# Substitutions in a minibinder against a Lysobacter Hpt domain protein

The target is an Hpt domain protein from Lysobacter. Its binding site is mostly helical, mixing nonpolar and charged side chains.

Target sequence: MTIHFPELAKLLENDQNKLQRVVWEFYRSSIKDLRRLEQAAAANEWQSVQRLAQRIQIGCLQLGEHDAANAAAGLAHSSAEFFADAYRQSLPQIVQTLDRAEEFVARGIAERNLPPDSAGVDITRH

Starting 81-residue minibinder: MKYRKYAEEFFSNPSKGGEIFKEVAEELLGEDIPEEEPENPEEEIEQLAKDILKDILKKGKSEKKIKKVLGVILWLLTFVN

The predicted pose of the binder on its target:
């Protein structure tokens, strides 16, 4: 029932404050990167698509989300000819990881305070 | 972007992690630590990276763990421009 990131938690020695902060940054920044990736693809800016997908991939790897990392790698290697198929195949796994991150952060807010800097992000849904 | 070059080098060639760790530690910890809470997302990210780096330095962990933690630190710092 509880969603967590066991590899990252072990790496951070179960420091819940740092775990929450890293996962929150993953969620917030990867959502922005995904939106920018979609915009870049619509603009035929394939170098930007590659860079944004690679950053999402690296973030997924840091969280130990290996299926999502593989999906993001597929987007990083896409081209104008194959992007629509790659995006359709890859998006579900990336979204699933983002949903887990959102749920984890939202639960952490309910159980403890977050830094005041969360004013620009609404994490009240779950 | 003073940390982007470290990130690009590390994620393309992780075997250089030890050298990169030393350079990142000197750069990130050589800055004065603000007395006030971070006011924006980039300062918050930089403070998180500093907090994680300080923890690993205090605990004297293996080279393998240092490289994994460096991955988290450098990924975070790619959002600080």
């Amino acid at each position: 029932m509880t969603i967590h990131f066991p590899e990252l938690a072990k790496l951070l020695e179960n420091d819940q404050n740092k775990l929450q902060r890293v996962v929150w940054e993953f969620y917030r920044s990867s959502i922005k990167d995904l939106r920018r990736l979609e915009q870049a693809a619509a603009a035929n800016e394939w170098q930007s698509v590659q860079r944004l997908a690679q950053r999402i991939q690296i973030g997924c790897l840091q969280l130990g989300e290996h299926d999502a990392a593989n999906a993001a790698a597929g987007l990083a290697h896409s081209s104008a000819e194959f992007f629509a198929d790659a995006y359709r195949q890859s998006l579900p796994q990336i979204v699933q990881t983002l949903d887990r991150a959102e749920e984890f952060v939202a639960r952490g807010i309910a159980e403890r305070n977050l830094p005041p800097d969360s004013a620009g992000v609404d994490i009240t849904r779950h | 972007m003073k940390y982007r070059k470290y990130a690009e080098e590390f994620f393309s060639n992780p075997s250089k992690g030890g050298e990169i760790f030393k350079e990142v530690a000197e750069e990130l910890l050589g800055e004065d630590i603000p007395e006030e809470e971070p006011e924006n997302p980039e300062e918050e990210i930089e403070q998180l990276a500093k907090d994680i780096l300080k923890d690993i330095l205090k605990k004297g962990k293996s080279e393998k763990k240092i490289k994994k933690v460096l991955g988290v630190i450098l990924w975070l710092l790619t959002f600080v421009n």

Nothing here is measured; all structures and outcomes are computed predictions. Substitutions are always in the binder, and each mutant is built on the running best, initially the starting design.

## E44->H and F79->N

In helix 3, E44 grazes target R21; in helix 4, F79 rests against target S29 and R55. Is this mutant better, worse or the same as the running best?

Prediction: Worse. N79 hydrogen-bonds to target R55, which probably cannot make up for the ring's lost packing. H44 remains peripheral.

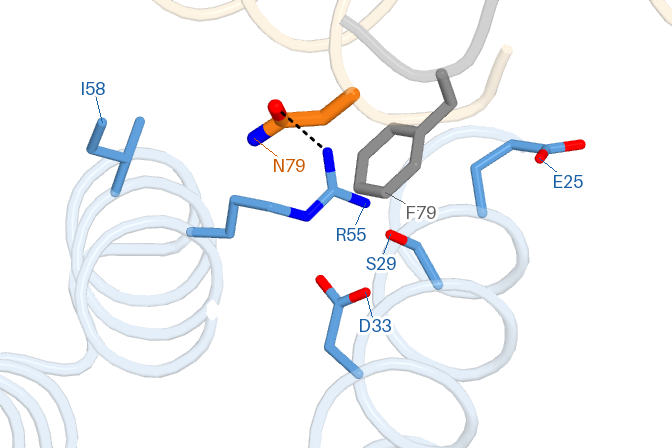
F79->N near target E25, S29, D33, R55 and I58, with the old side chain gray, the new orange and the target blue. Dashes in these pictures mark polar contacts in a single prediction; only those that persist from model to model count as bonds in the text.

## E37->K and E44->R

Loop residue E37 has no lasting target contact, and E44 grazes target R21. Are these substitutions likely to strengthen binding?

Prediction: Yes, likely, and both are kept. R44 forms a salt bridge with target E25, apparently outweighing repulsion from target R28. K37 makes no steady contact, though its charge may contribute.

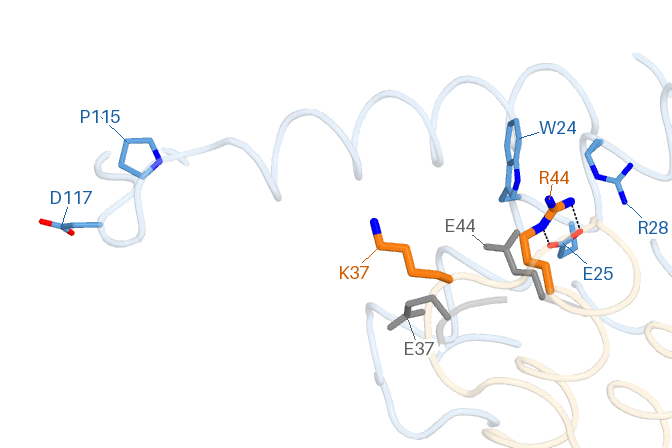
E44->R and E37->K, with target W24, E25 and R28.

## I45->H, G71->Y and W75->H

I45 in helix 3 touches target E25. In helix 4, G71 skims target Q62, and W75 lies against target F26, I58, G59 and Q62. Is binding impaired by these substitutions?

Prediction: Yes, severely. The binder cannot be placed reliably, so its new contacts are unknown. Smaller, more polar histidine may cover tryptophan's patch poorly.

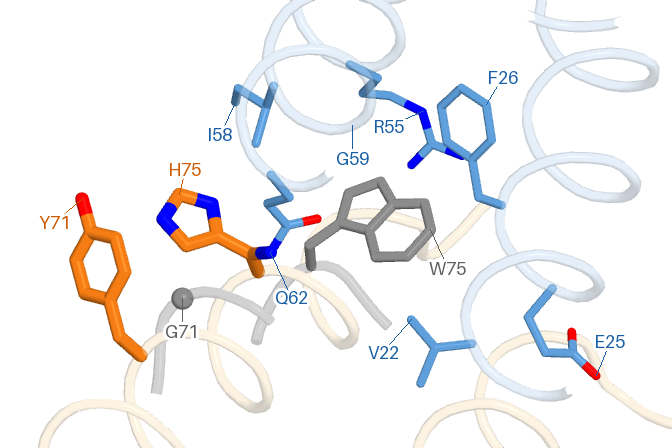
W75->H and G71->Y, with target F26, I58, G59 and Q62.

## I45->W and K59->Y

I45 touches target E25, and loop residue K59 pairs with target E13. These substitutions would impair recognition of the target: true?

Prediction: True, and greatly. W45 hydrogen-bonds to target E25, but Y59 loses the salt bridge, and binder T78 loses its hydrogen bond to target R55. The bulky tryptophan may disturb how neighboring helix 4 sits.

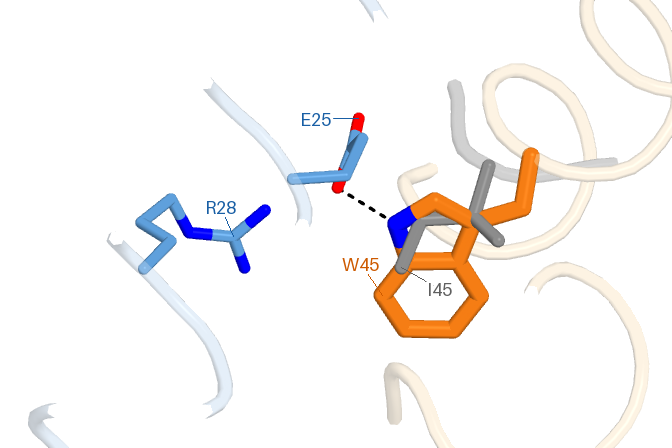
I45->W, with target E25 and R28.

## F21->L, Q47->V and V69->T

F21 in helix 2 has no steady target contact, Q47 in helix 3 brushes target R21, and V69 in helix 4 leans on target L11. If these substitutions were made, would binding suffer?

Prediction: No, it would improve, and all three join the running best. T69 loosens the contact with target L11 while the other two gain nothing, so the contacts do not explain the improvement.

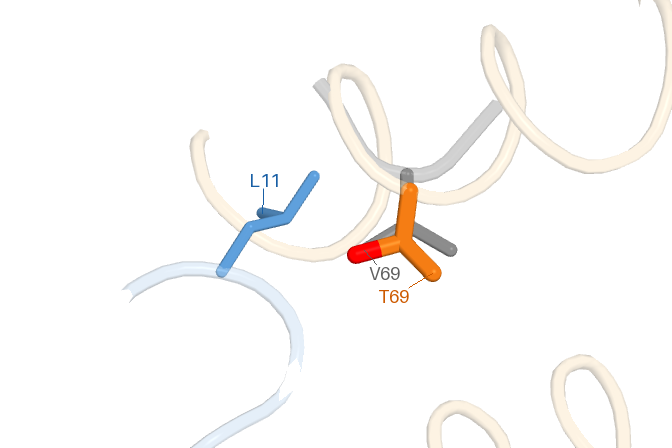
V69->T, with target L11.

## W75->R and T78->Y

W75 covers its patch and hydrogen-bonds to the backbone of target R55. T78, also in helix 4, shares a backbone hydrogen bond with that arginine. How does this mutant compare with the running best?

Prediction: Far worse. The binder shifts, both bonds disappear, and R75 loses target F26 while hydrogen-bonding to target S29. A charge probably suits this largely nonpolar patch poorly, though Y78 may share the blame.

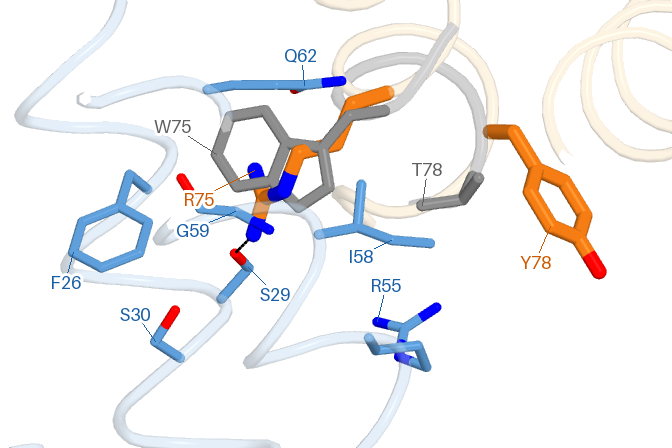
W75->R and T78->Y, with target F26, S29, R55 and I58.

## D51->I and T78->W

D51 in helix 3 forms a salt bridge with target R21, and T78 bonds to target R55. Is this pair likely to strengthen binding?

Prediction: No, it probably weakens it. Both interactions vanish, as does the bridge from binder R44 to target E25. Losing these polar links plausibly explains the decline.

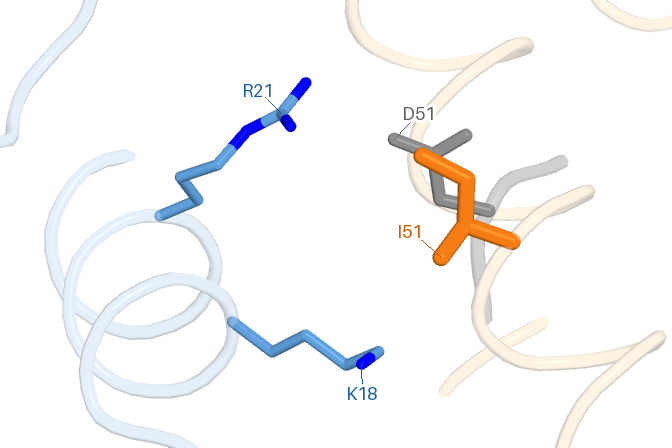
D51->I, with target K18 and R21.

## K61->A, T69->V and F79->L

Loop residue K61 pairs with target E13, T69 brushes target L11, and F79 rests on target S29 and R55. Do these substitutions impair binding?

Prediction: Yes, they do. V69 regains its packing against target L11, but A61 loses the salt bridge and L79 trades target R55 for E25. Any of the three could contribute.

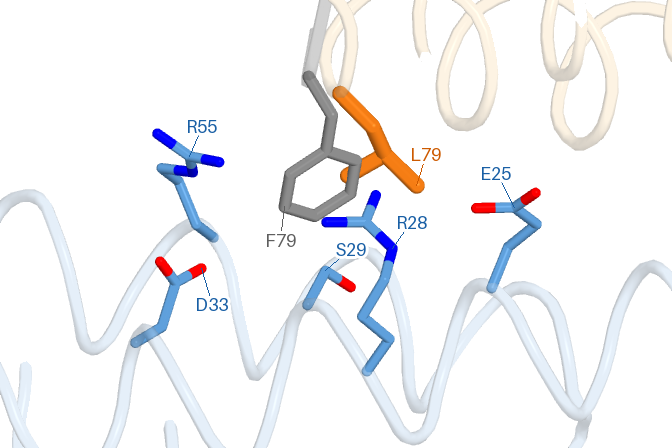
F79->L, with target E25, S29 and R55.

## E27->K and P34->N

Neither E27 in helix 2 nor loop residue P34 steadily touches the target. Is it true that these substitutions would impair recognition?

Prediction: Not true; recognition would improve, and both are carried forward. Neither new residue gains a contact, so the interface offers no direct explanation. Overall charge or loop flexibility may matter.

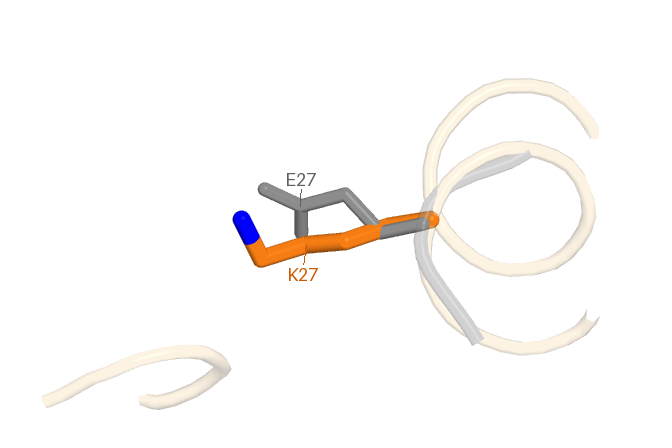
E27->K, with no target residue close enough to draw.

## T78->S and F79->L

T78 bonds to target R55, while F79 lies against target S29 and R55. Would binding suffer with these substitutions?

Prediction: Yes, it would suffer. S78 only skims target R55, and L79 retains only target S29. The smaller pair seems to hold this end of helix 4 less securely.

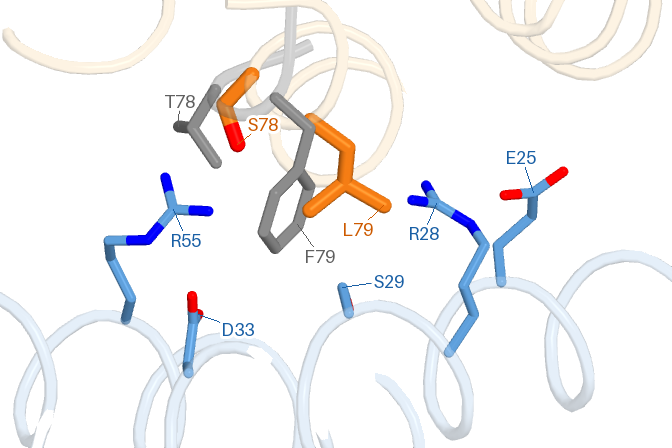
F79->L and T78->S, with target E25, S29 and R55.

## Y6->F and F79->L

Y6 in helix 1 lacks a steady target contact, and F79 meets target S29 and R55. Is this mutant better, worse or the same?

Prediction: Worse. F6 gains no contact, and L79 again lets go of target R55. Binder V72 also loses packing against target V22 and Q62. A flat ring probably supports the arginine better than leucine does.

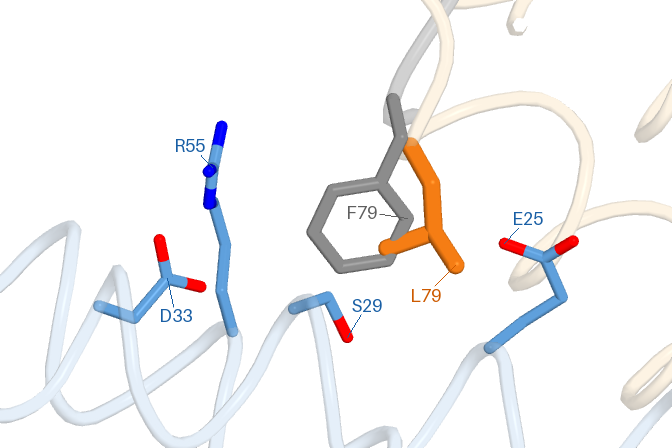
F79->L, with target E25, S29, D33 and R55.

## Y6->F and K61->A

Y6 has no regular target partner, and K61 pairs with target E13. Are these substitutions likely to strengthen binding?

Prediction: No, they are probably neutral, and neither is kept. A61 gives up the salt bridge, which seems dispensable, perhaps because binder K65 also pairs with target E13.

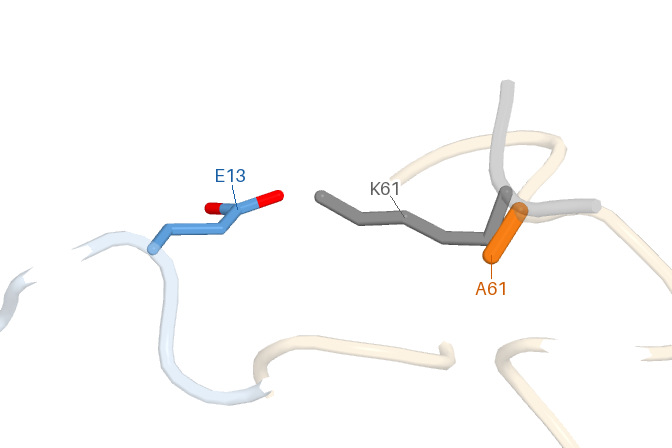
K61->A, with target E13.

## R4->K and T78->S

R4 in helix 1 makes no lasting target contact, and T78 bonds to target R55. Is binding impaired in this mutant?

Prediction: No, it is roughly preserved, and the running best stands. K4 adds no contact, while S78 keeps the backbone hydrogen bond, suggesting that threonine's methyl group matters little.

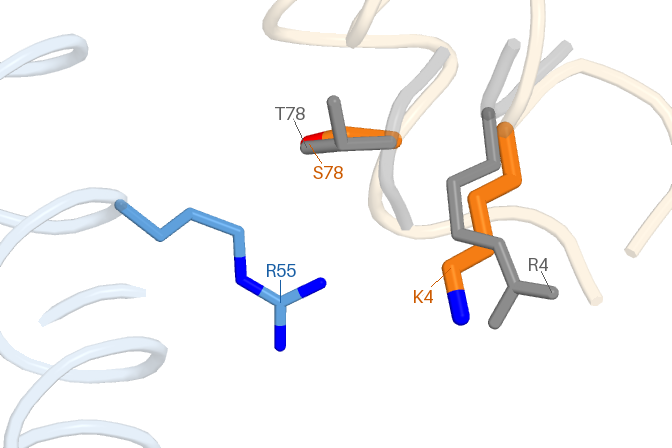
T78->S and R4->K, with target R55.

## T69->N and T78->S

T69 brushes target L11, and T78 bonds to target R55. These substitutions would impair recognition: true?

Prediction: Not true; recognition stays about steady, and neither is adopted. S78 again keeps the bond. N69 settles against target L11 while binder I52 loses target L12, possibly an even trade.

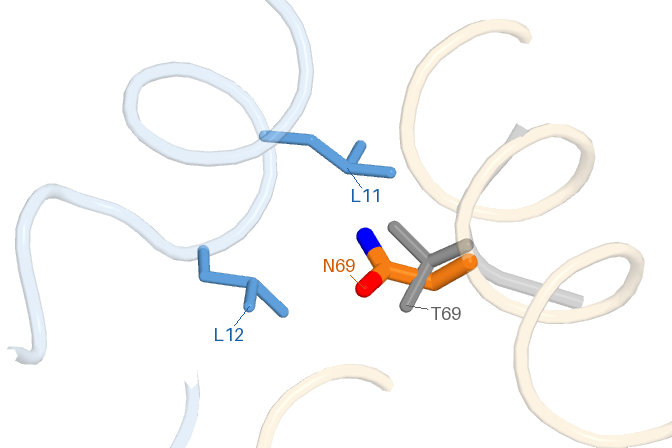
T69->N, with target L11 and L12.

## R44->N and T78->E

R44 pairs with target E25 near target R28, and T78 bonds to target R55. If both substitutions were made, would binding suffer?

Prediction: Yes, badly. N44 exchanges its salt bridge for a backbone hydrogen bond with target R21, which loses its bridge to binder D51. E78 merely grazes target R55 despite their opposite charges. The broken polar links probably add up.

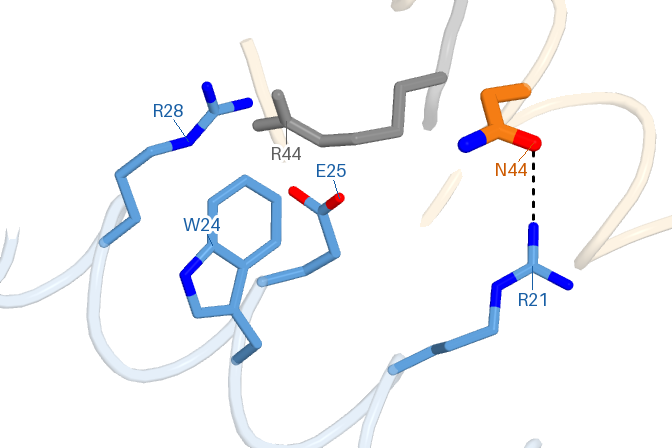
R44->N, with target R21, W24, E25 and R28.

## K61->S, T69->R and V72->Y

K61 pairs with target E13, and T69 skims target L11. V72 in helix 4 nestles against target V22 and Q62, sharing a backbone hydrogen bond with the latter. Is this mutant better, worse or the same?

Prediction: Far worse. No dependable arrangement of the complex emerges, so new contacts cannot be read. The larger Y72 and R69 may crowd the interface.

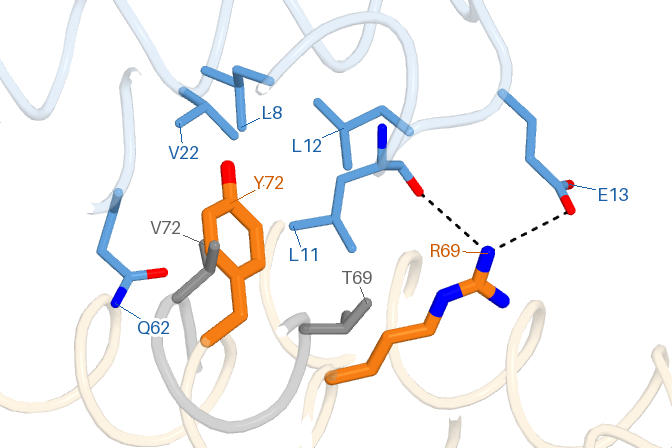
V72->Y and T69->R, with target L11, V22 and Q62.

## G71->Q and W75->S

G71 lightly touches target Q62, and W75 spans target F26, I58, G59 and Q62. Are these substitutions likely to strengthen binding?

Prediction: No, they probably weaken it sharply. Q71 adds no contact, S75 reaches only target Q62, and binder V72 slips off target V22 and Q62. Serine is probably too small to fill tryptophan's place.

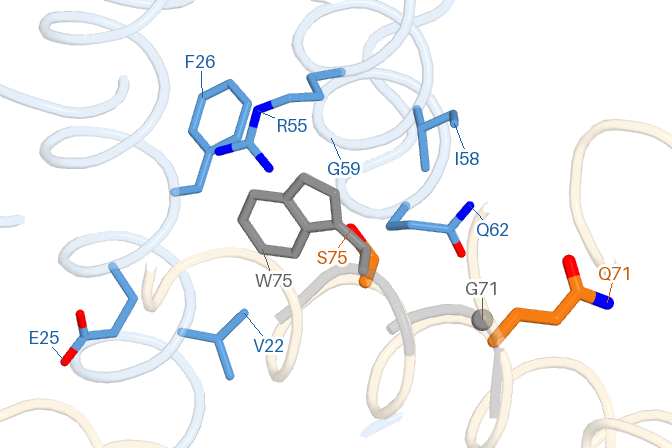
W75->S and G71->Q, with target F26, I58, G59 and Q62.

## Which design comes out best?

The mutant that adds E27->K and P34->N is best overall, and is predicted to be far better than the start. It also carries E37->K, E44->R, F21->L, Q47->V and V69->T.

Final sequence: MKYRKYAEEFFSNPSKGGEILKEVAEKLLGEDINEEKPENPEERIEVLAKDILKDILKKGKSEKKIKKTLGVILWLLTFVN

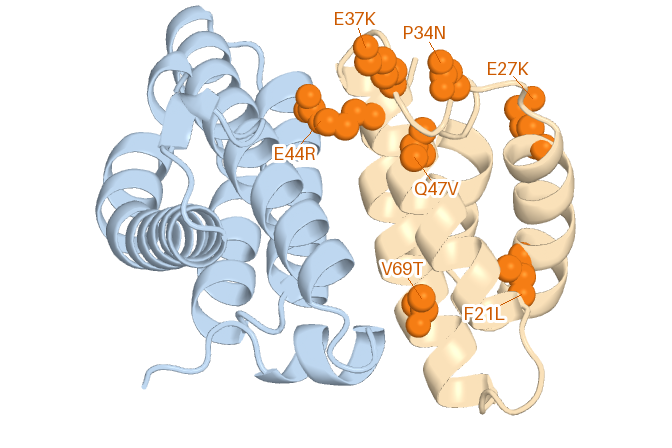
The final complex, with the target pale blue, the binder pale orange and substituted side chains as orange spheres.

## What does this target want from a binder?

On binder helix 4, the predictions favor a large aromatic W75 over target F26, I58, G59 and Q62, an aromatic F79 against target S29 and R55, and a compact V72 beside target V22. Position 78 suits a small threonine or serine that preserves the backbone hydrogen bond with target R55.

On helix 3, they favor complementary charges, with R44 facing target E25 and D51 facing target R21. Aliphatic I45, L48 and I52 supply packing, though the last two are never varied.

The predictions argue against smaller or charged residues at 75, leucine or asparagine at 79, bulky or acidic residues at 78, and rings at 45 or 72. Because every mutant combines substitutions, these preferences for single positions remain inferences.